Interviewer: The target is arsenate reductase (glutaredoxin) from Cytophagia: MITIYGIPACNTMKKAFDFLKNQSVSYEFHDYKKKSISPETLSLFLEKLGPATVLNKNGSTYKQLDDDTKKSLENPDSLFEFLQQKTSAIKRPILVDGERILAGFDEEKMHAWLNK

The starting nanobody, numbered sequentially along its chain, is: EVQLVESGGGLVQPGGSLRLSCAASGFTFSSSIMGWFRQAPGQEREFVAWIGKSDGNAYYSDSAKGRFTISRDNAKNTVYLQMNSLKPEDTGVYFCAKLDINRSTFKLTPSWGQGTQVTVSS

A model of the two together, with the target as the first chain:
């Protein structure tokens, strides 16, 4: 079962949903804002994708942080707790199918990932 | 050596409440992420709640949200799970966990207690 993680009111998410529907792919949607994220799932994201991919530094949630807080996020424990508390700073979309994981939306990459 | 001892389980009717405790030793409790998991017979151990190093940084599974409250007392090296509005599907062995995040890989590694039985039955 494929699970897509993100926030529904995002243009990139709409593109991902449309692509999956056009490919007739069954999926479950995990809304970060409604469900937050489990520790196990966040650990999987960070392990498989790395902190540079998972932490969205381009969004307002990260950019509004003071410098001391930003430095603290280089520590894995602090980063983990921050992302669990502030899920809007987590990369979206992220697709998971068992141990397989894909971050972001790109039609060619997603098509290749779906057909593995 | 990490030691976690759960207590407070028991038999309770649907709609009842229980407060679980987990006494911790062998590590720096105030610097650790702690959690509660549960396991029904024949099922995999499932996440219930986490609490971060700071008070107020708690996270709950969908089934626990709104009914259960995790808390910690760093002076007593104890983590708690207050369970309200209990349902038969909450029946299982409840495990306290110390949760380590590998600093290089971010892999989550739990250290488990022995568990305490919670039975919700009419």
């Amino acid at each position: 079962m494929i699970t897509i993680y993100g926030i529904p009111a995002c243009n990139t998410m709409k593109k991902a949903f449309d692509f999956l529907k056009n490919q007739s792919v069954s999926y479950e949607f995990h809304d970060y804002k409604k469900k937050s994220i489990s520790p196990e799932t966040l650990s999987l994201f960070l392990e498989k994708l790395g902190p540079a991919t998972v932490l969205n530094k381009n969004g307002s949630t990260y950019k509004q942080l003071d410098d001391d807080t930003k430095k603290s996020l280089e520590n894995p424990d602090s980063l983990f707790e921050f992302l669990q508390q502030k899920t809007s700073a987590i990369k979206r979309p992220i697709l998971v199918d068992g141990e397989r994981i894909l971050a972001g939306f790109d039609e060619e990459k997603m098509h290749a990932w779906l057909n593995k | 050596e990490v030691q976690l001892v759960e207590s407070g389980g028991g038999l309770v009717q649907p709609g009842g409440s229980l407060r679980l405790s987990c006494a911790a030793s062998g590590f720096t409790f105030s610097s650790s992420i702690m959690g509660w998991f549960r396991q029904a017979p024949g099922q995999e151990r499932e996440f219930v709640a986490w609490i971060g190093k700071s008070d107020g940084n708690a996270y709950y599974s969908d089934s626990a949200k709104g009914r259960f409250t995790i808390s910690r007392d760093n002076a007593k090296n104890t983590v708690y799970l207050q369970m309200n509005s209990l349902k038969p599907e909450d029946t299982g062995v409840y495990f306290c966990a110390k949760l380590d995040i590998n600093r290089s890989t971010f892999k989550l590694t739990p250290s488990w207690g022995q568990g305490t039985q919670v039975t919700v039955s009419s």

Designer: All the structures and binding effects we discuss are computed predictions, not measurements.

Interviewer: Does I101N+R103I hurt or help the nanobody's binding?

Designer: In the binder's CDR3 loop, I101 rests on target F80, while R103 touches target P76 and forms a salt bridge with D77. The pair is predicted to hurt badly, leaving no reliable bound structure. Losing a hydrophobic contact and a charge pair together may explain it. The start remains the incumbent.

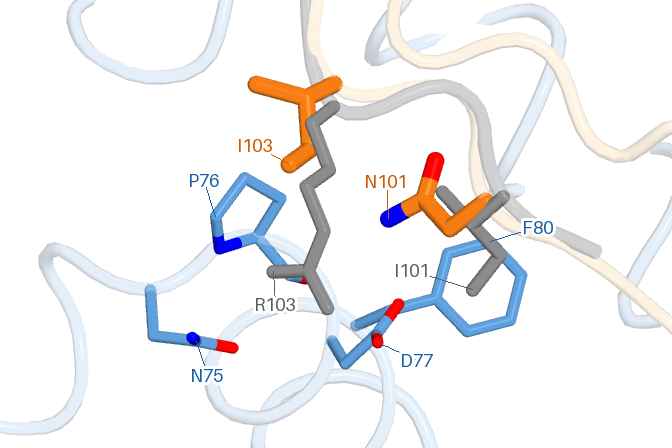
I101N+R103I is shown near target P76, D77 and F80, with old side chains gray, new ones orange and target residues blue. Here and below, any dashes link polar atoms that lie close in one sampled model; the text counts only contacts that most of the models share.

Interviewer: What happens to binding with W50Y+F106Y?

Designer: W50 in CDR2 touches target P39 and F80. F106 in CDR3 sits among target L46, P51, P76 and L79, with a backbone hydrogen bond to S43. Predicted binding improves, making this the incumbent. Y50 trades target F80 for Q84, and Y106 keeps everything except L79. Tyrosine may suit these partly polar surroundings, though neither mutation can be credited alone.

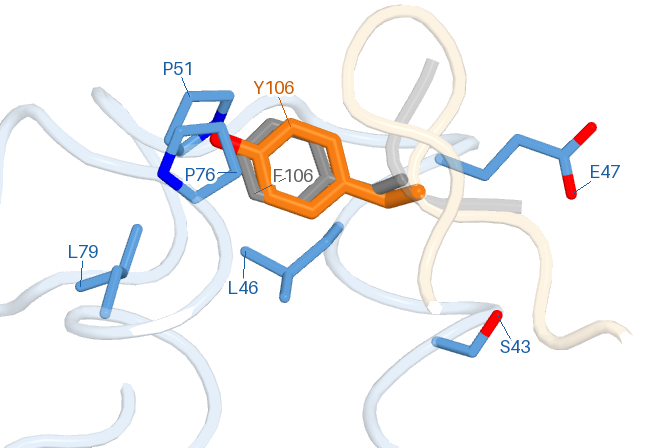
F106Y is shown with target S43, L46, P51, P76 and L79.

Interviewer: Does I101D+Y106V weaken or strengthen the association?

Designer: Binder I101 meets target F80, and Y106 covers target L46, P51 and P76. The modelled association weakens sharply, with no dependable placement. Aspartate probably suits the nonpolar contact poorly, and valine lacks the ring's reach.

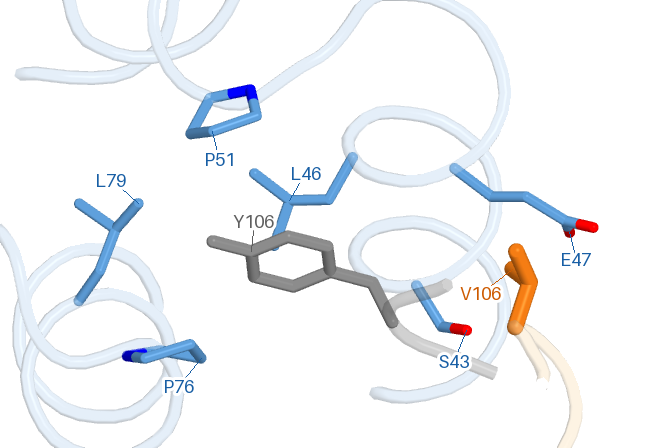
Y106V is overlaid on the incumbent's pose near target L46, P51 and P76.

Interviewer: Is the binder improved by G52R+R103N?

Designer: G52 in CDR2 grazes target E81, and R103 contacts target P76 and D77. It appears not; predicted binding hardly changes, so the incumbent stays. R52 gains a salt bridge to target E81, while N103 keeps P76 but loses the bridge to D77. The two changes may offset each other.

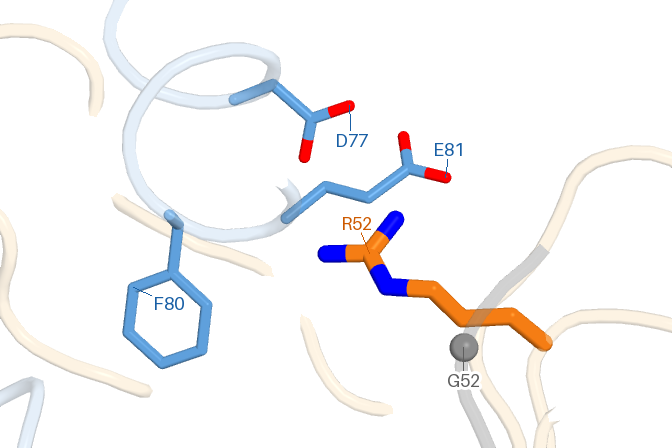
G52R is shown with target D77, F80 and E81.

Interviewer: Would N57R+T105V hurt how the binder sticks?

Designer: N57 in CDR2 hydrogen-bonds to target E81 and touches Q84 and Q85, while T105 in CDR3 only brushes target E47. Yes, it's predicted to hurt greatly, and no convincing complex emerges. Arginine may be too long for asparagine's place, though the valine could contribute.

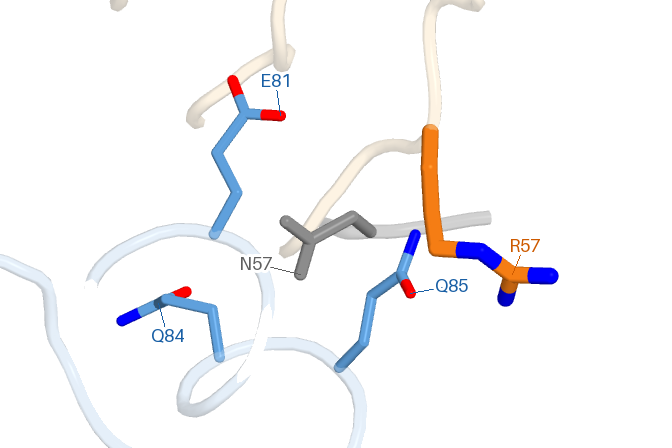
N57R is shown with target E81, Q84 and Q85.

Interviewer: Is K53E+Y59F better, worse or a tie?

Designer: In CDR2, K53 lies against target E81 and makes a backbone hydrogen bond to it, while Y59 lines target S36 through P39. Worse, by prediction. F59 retains those contacts, but E53 keeps only the hydrogen bond. Placing a negative charge near the target's acidic D77 and E81 is the likelier cause.

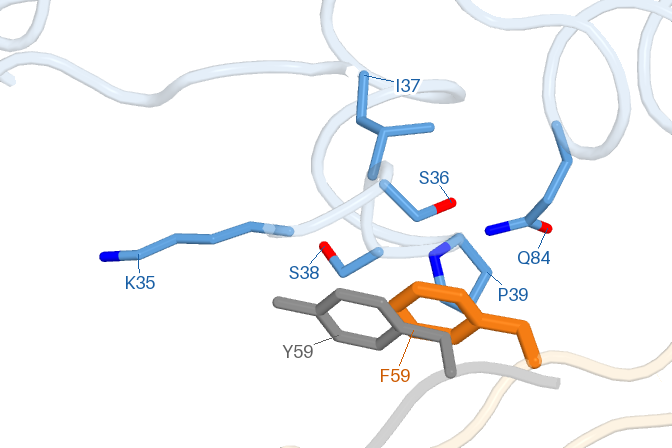
Y59F is shown with target S36, I37, S38 and P39.

Interviewer: Does Y106F+L108Y hurt or help?

Designer: Binder Y106 occupies the target's L46, P51 and P76 patch. L108, also in CDR3, touches target P39 and S43. This hurts heavily in the prediction. F106 holds the same contacts, whereas Y108 keeps its backbone bond to target S43 but shifts its packing to E40. That suggests a bulky ring fits poorly at 108.

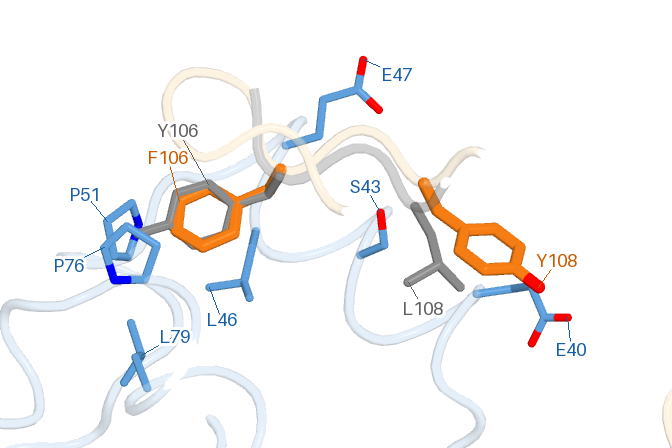
Y106F+L108Y is shown with target E40, S43, L46, P51 and P76.

Interviewer: What happens if we go with Y106N+L108V?

Designer: Both original residues make backbone hydrogen bonds to target S43, with hydrophobic contacts alongside. Predicted binding gets much weaker, and the binder has no trustworthy position. The shorter side chains probably leave that nonpolar surface poorly covered.

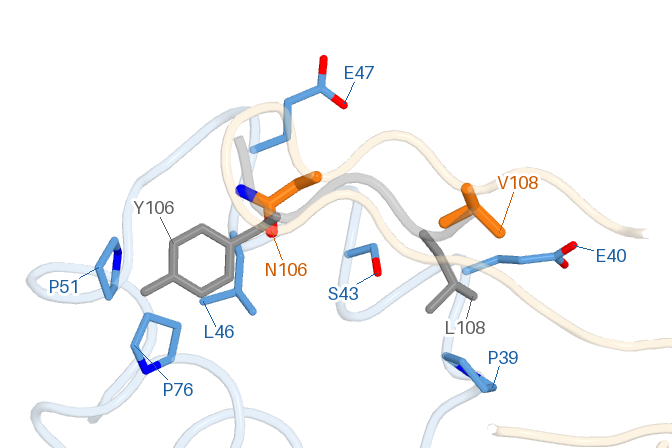
Y106N+L108V is shown with target P39, S43, L46, P51 and P76.

Interviewer: Does I101L+Y106A weaken or strengthen the association?

Designer: Binder I101 leans on target F80, and Y106 on target L46, P51 and P76. It is predicted to weaken severely, without a credible bound arrangement. Leucine is a conservative replacement, so I suspect the missing ring more.

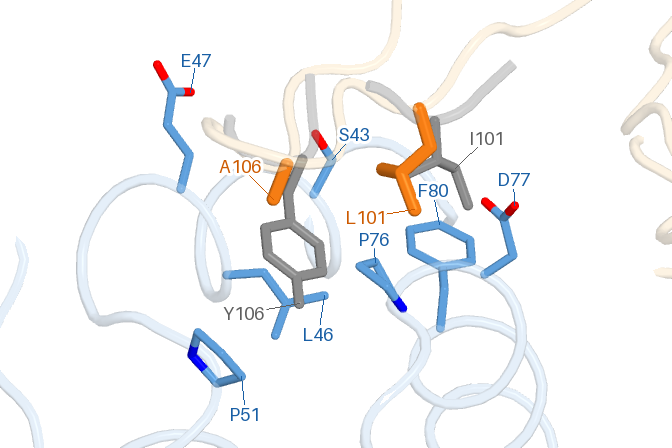
I101L+Y106A is shown with target L46, P51, P76 and F80.

Interviewer: Does N57D+Y59P improve the binder?

Designer: Binder N57 bonds to target E81, and Y59 runs along target S36 through P39. Apparently not; computed binding is about level, and the incumbent stays. D57 merely skims target Q85, and P59 touches Q84. New contacts may compensate: binder F37 and F47 reach target E40 and S38, and binder Y60 gains a backbone hydrogen bond to target S36.

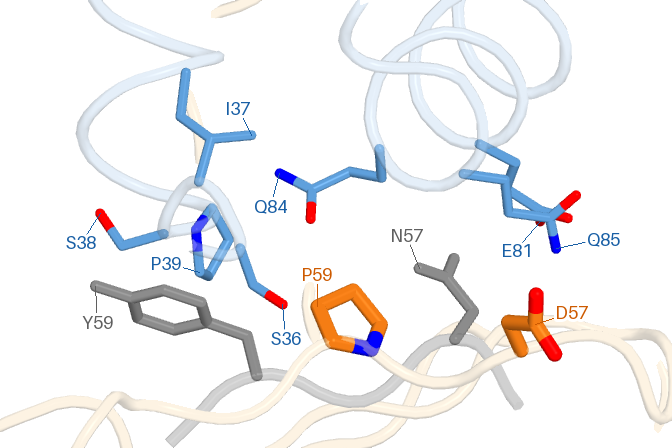
N57D+Y59P is shown with target S36, P39, E81, Q84 and Q85.

Interviewer: Would I33M+A58T hurt how it sticks?

Designer: I33 in CDR1 touches target F80, while A58 in CDR2 has no lasting target contact. No, it's predicted to help, and this becomes the incumbent. M33 still meets F80, and T58 makes no steady contact. Binder I101 gains target P76 and a backbone bond to D77, although binder D100 now sits near that same acid. Flexible methionine may let CDR3 settle differently, but the mutated residues' own contacts don't explain the gain.

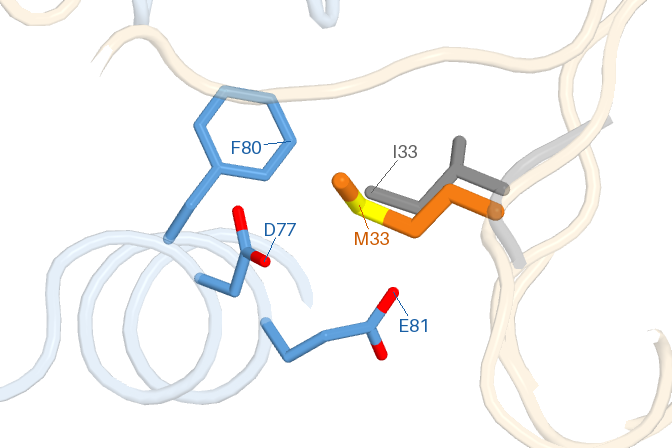
I33M is shown with target D77, F80 and E81.

Interviewer: How would you tag D100Y+I101L: better, worse or tie?

Designer: D100 in CDR3 lies close to the like-charged target D77, and I101 touches target P76, D77 and F80. Better in the prediction, so both mutations carry forward. Y100 has no consistent target contact, L101 keeps only F80, and binder R103 regains its salt bridge with target D77. Relief of charge repulsion is plausible, though D100Y isn't tested alone.

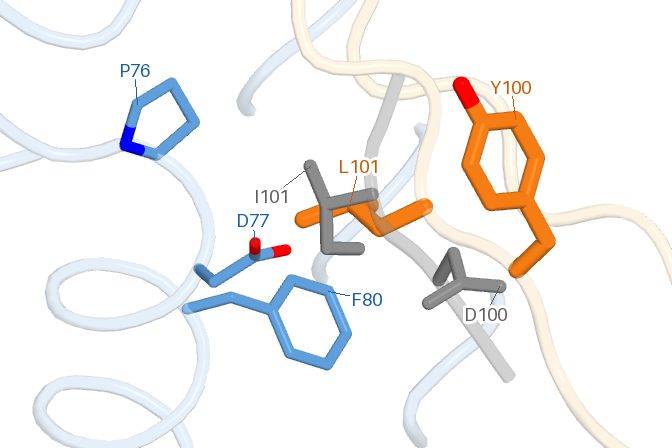
D100Y+I101L is shown with target P76, D77 and F80.

Interviewer: Does Y50E+Y106R hurt or help?

Designer: Binder Y50 contacts target P39 and Q84, and Y106 spans target L46, P51 and P76. It's expected to hurt a great deal, and the complex becomes uncertain. Charged side chains are probably poor substitutes for rings against proline and leucine.

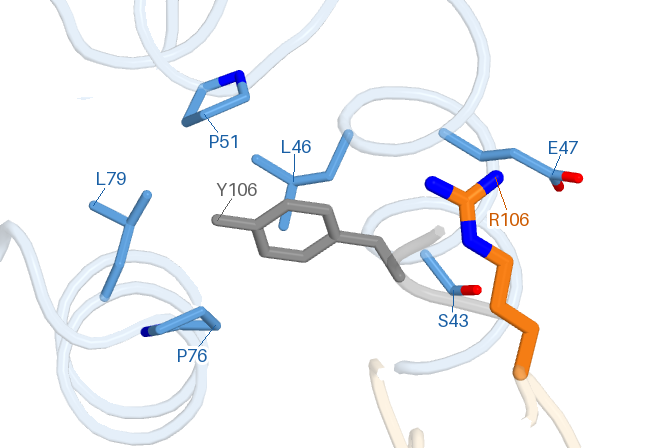
Y106R is overlaid on the incumbent's pose near target L46, P51 and P76.

Interviewer: What happens to binding with N57Y+L108R?

Designer: Binder N57 hydrogen-bonds to both the backbone and side chain of target E81, while L108 rests on target P39. Modelled binding gets far weaker, with no reliable docking. Tyrosine may crowd a close polar fit, and arginine brings charge to a hydrophobic contact.

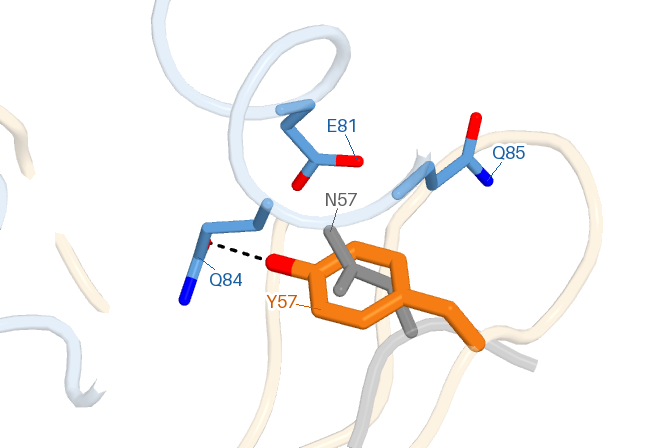
N57Y is shown with target E81, Q84 and Q85.

Interviewer: Does M33D+L108G weaken or strengthen the association?

Designer: Binder M33 lies on target F80, and L108 on target P39. The predicted association weakens drastically, leaving the geometry unresolved. Both hydrophobic contacts are probably lost, and aspartate adds negative charge near the target's acids.

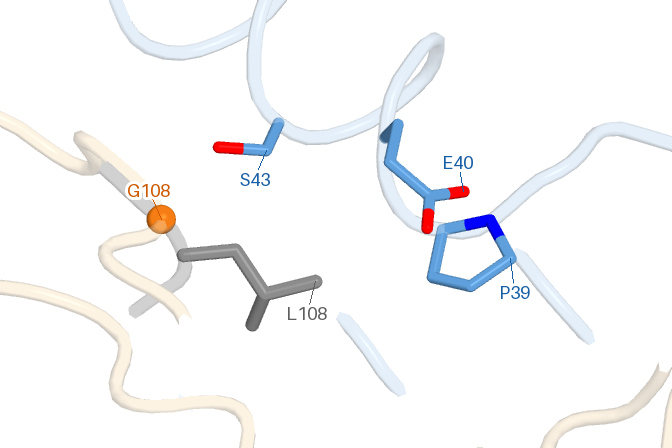
L108G is shown with target P39, E40 and S43.

Interviewer: Is the binder improved by L101F+Y106H?

Designer: Binder L101 touches target F80, while Y106 has its usual patch and backbone bond to target S43. It appears not; predicted binding is far worse. F101 adds target L46, P76 and a backbone bond to D77, but H106 loses P76 and the S43 bond, and binder R103 loses its salt bridge. The larger residue at 101 may intrude where the smaller, more polar histidine holds on poorly.

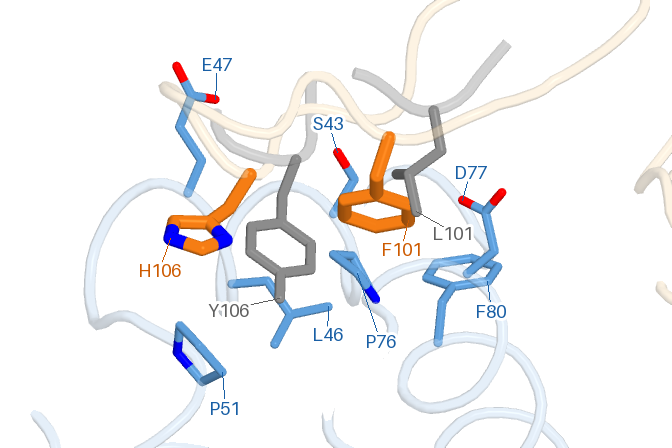
L101F+Y106H is shown with target S43, L46, P76, D77 and F80.

Interviewer: Would Y59F+Y106W hurt how it sticks?

Designer: Binder Y59 follows target S36 through P39, and Y106 meets target S43, L46, P51 and P76. No, the prediction shows no real effect, and the incumbent stays. Both replacements preserve those contacts, and binder W106 and K107 also reach target E47. A larger ring seems tolerated at 106, and the hydroxyl at 59 looks dispensable.

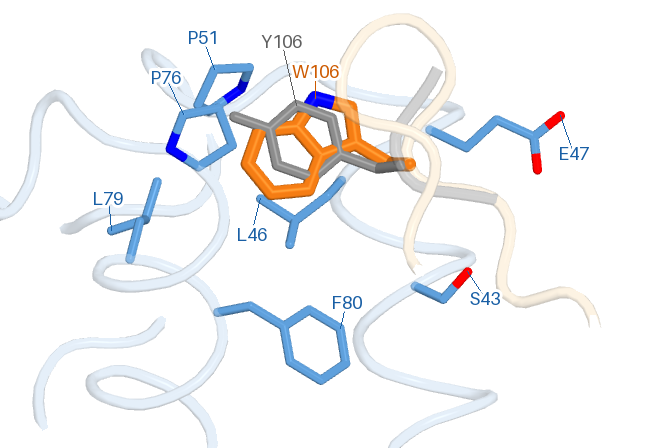
Y106W is shown with target S43, L46, E47, P51 and P76.

Interviewer: Which design comes out best overall?

Designer: The one carrying I33M+W50Y+A58T+D100Y+I101L+F106Y. It has a confidently modelled interface and is predicted to bind far better than the start: EVQLVESGGGLVQPGGSLRLSCAASGFTFSSSMMGWFRQAPGQEREFVAYIGKSDGNTYYSDSAKGRFTISRDNAKNTVYLQMNSLKPEDTGVYFCAKLYLNRSTYKLTPSWGQGTQVTVSS

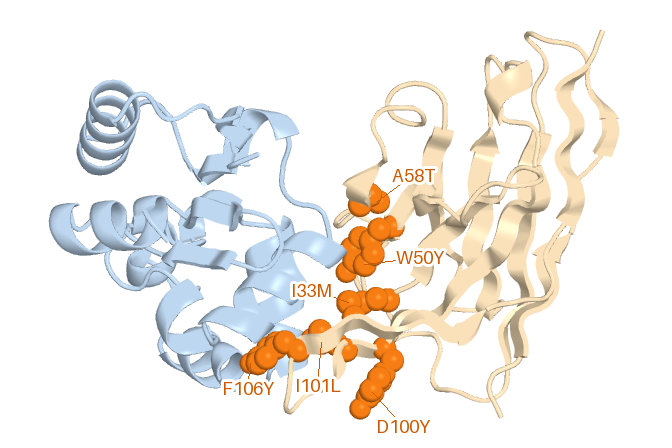
The whole final complex is shown with the target pale blue, the binder pale orange and side chains that differ from the start as orange spheres.

Interviewer: So what does this target want from a binder?

Designer: The predictions favor a large aromatic residue at binder 106 over target L46, P51 and P76, and leucine at binder 108 against target P39, both with backbone bonds to target S43. They favor medium-sized hydrophobic side chains at binder 33 and 101 around target F80, and tyrosine at binder 50 beside target P39 and Q84.

On the polar side, binder K53, S54 and N57 hydrogen-bond to target E81, and binder R103 pairs with target D77. That salt bridge and the ring at binder 59 seem replaceable when other contacts form.

The predictions argue against acids at binder 33, 53, 100 and 101, bulky residues at 57, small or charged ones at 106, and moving away from leucine at 108. Because the mutations come in pairs, each of these preferences is an inference.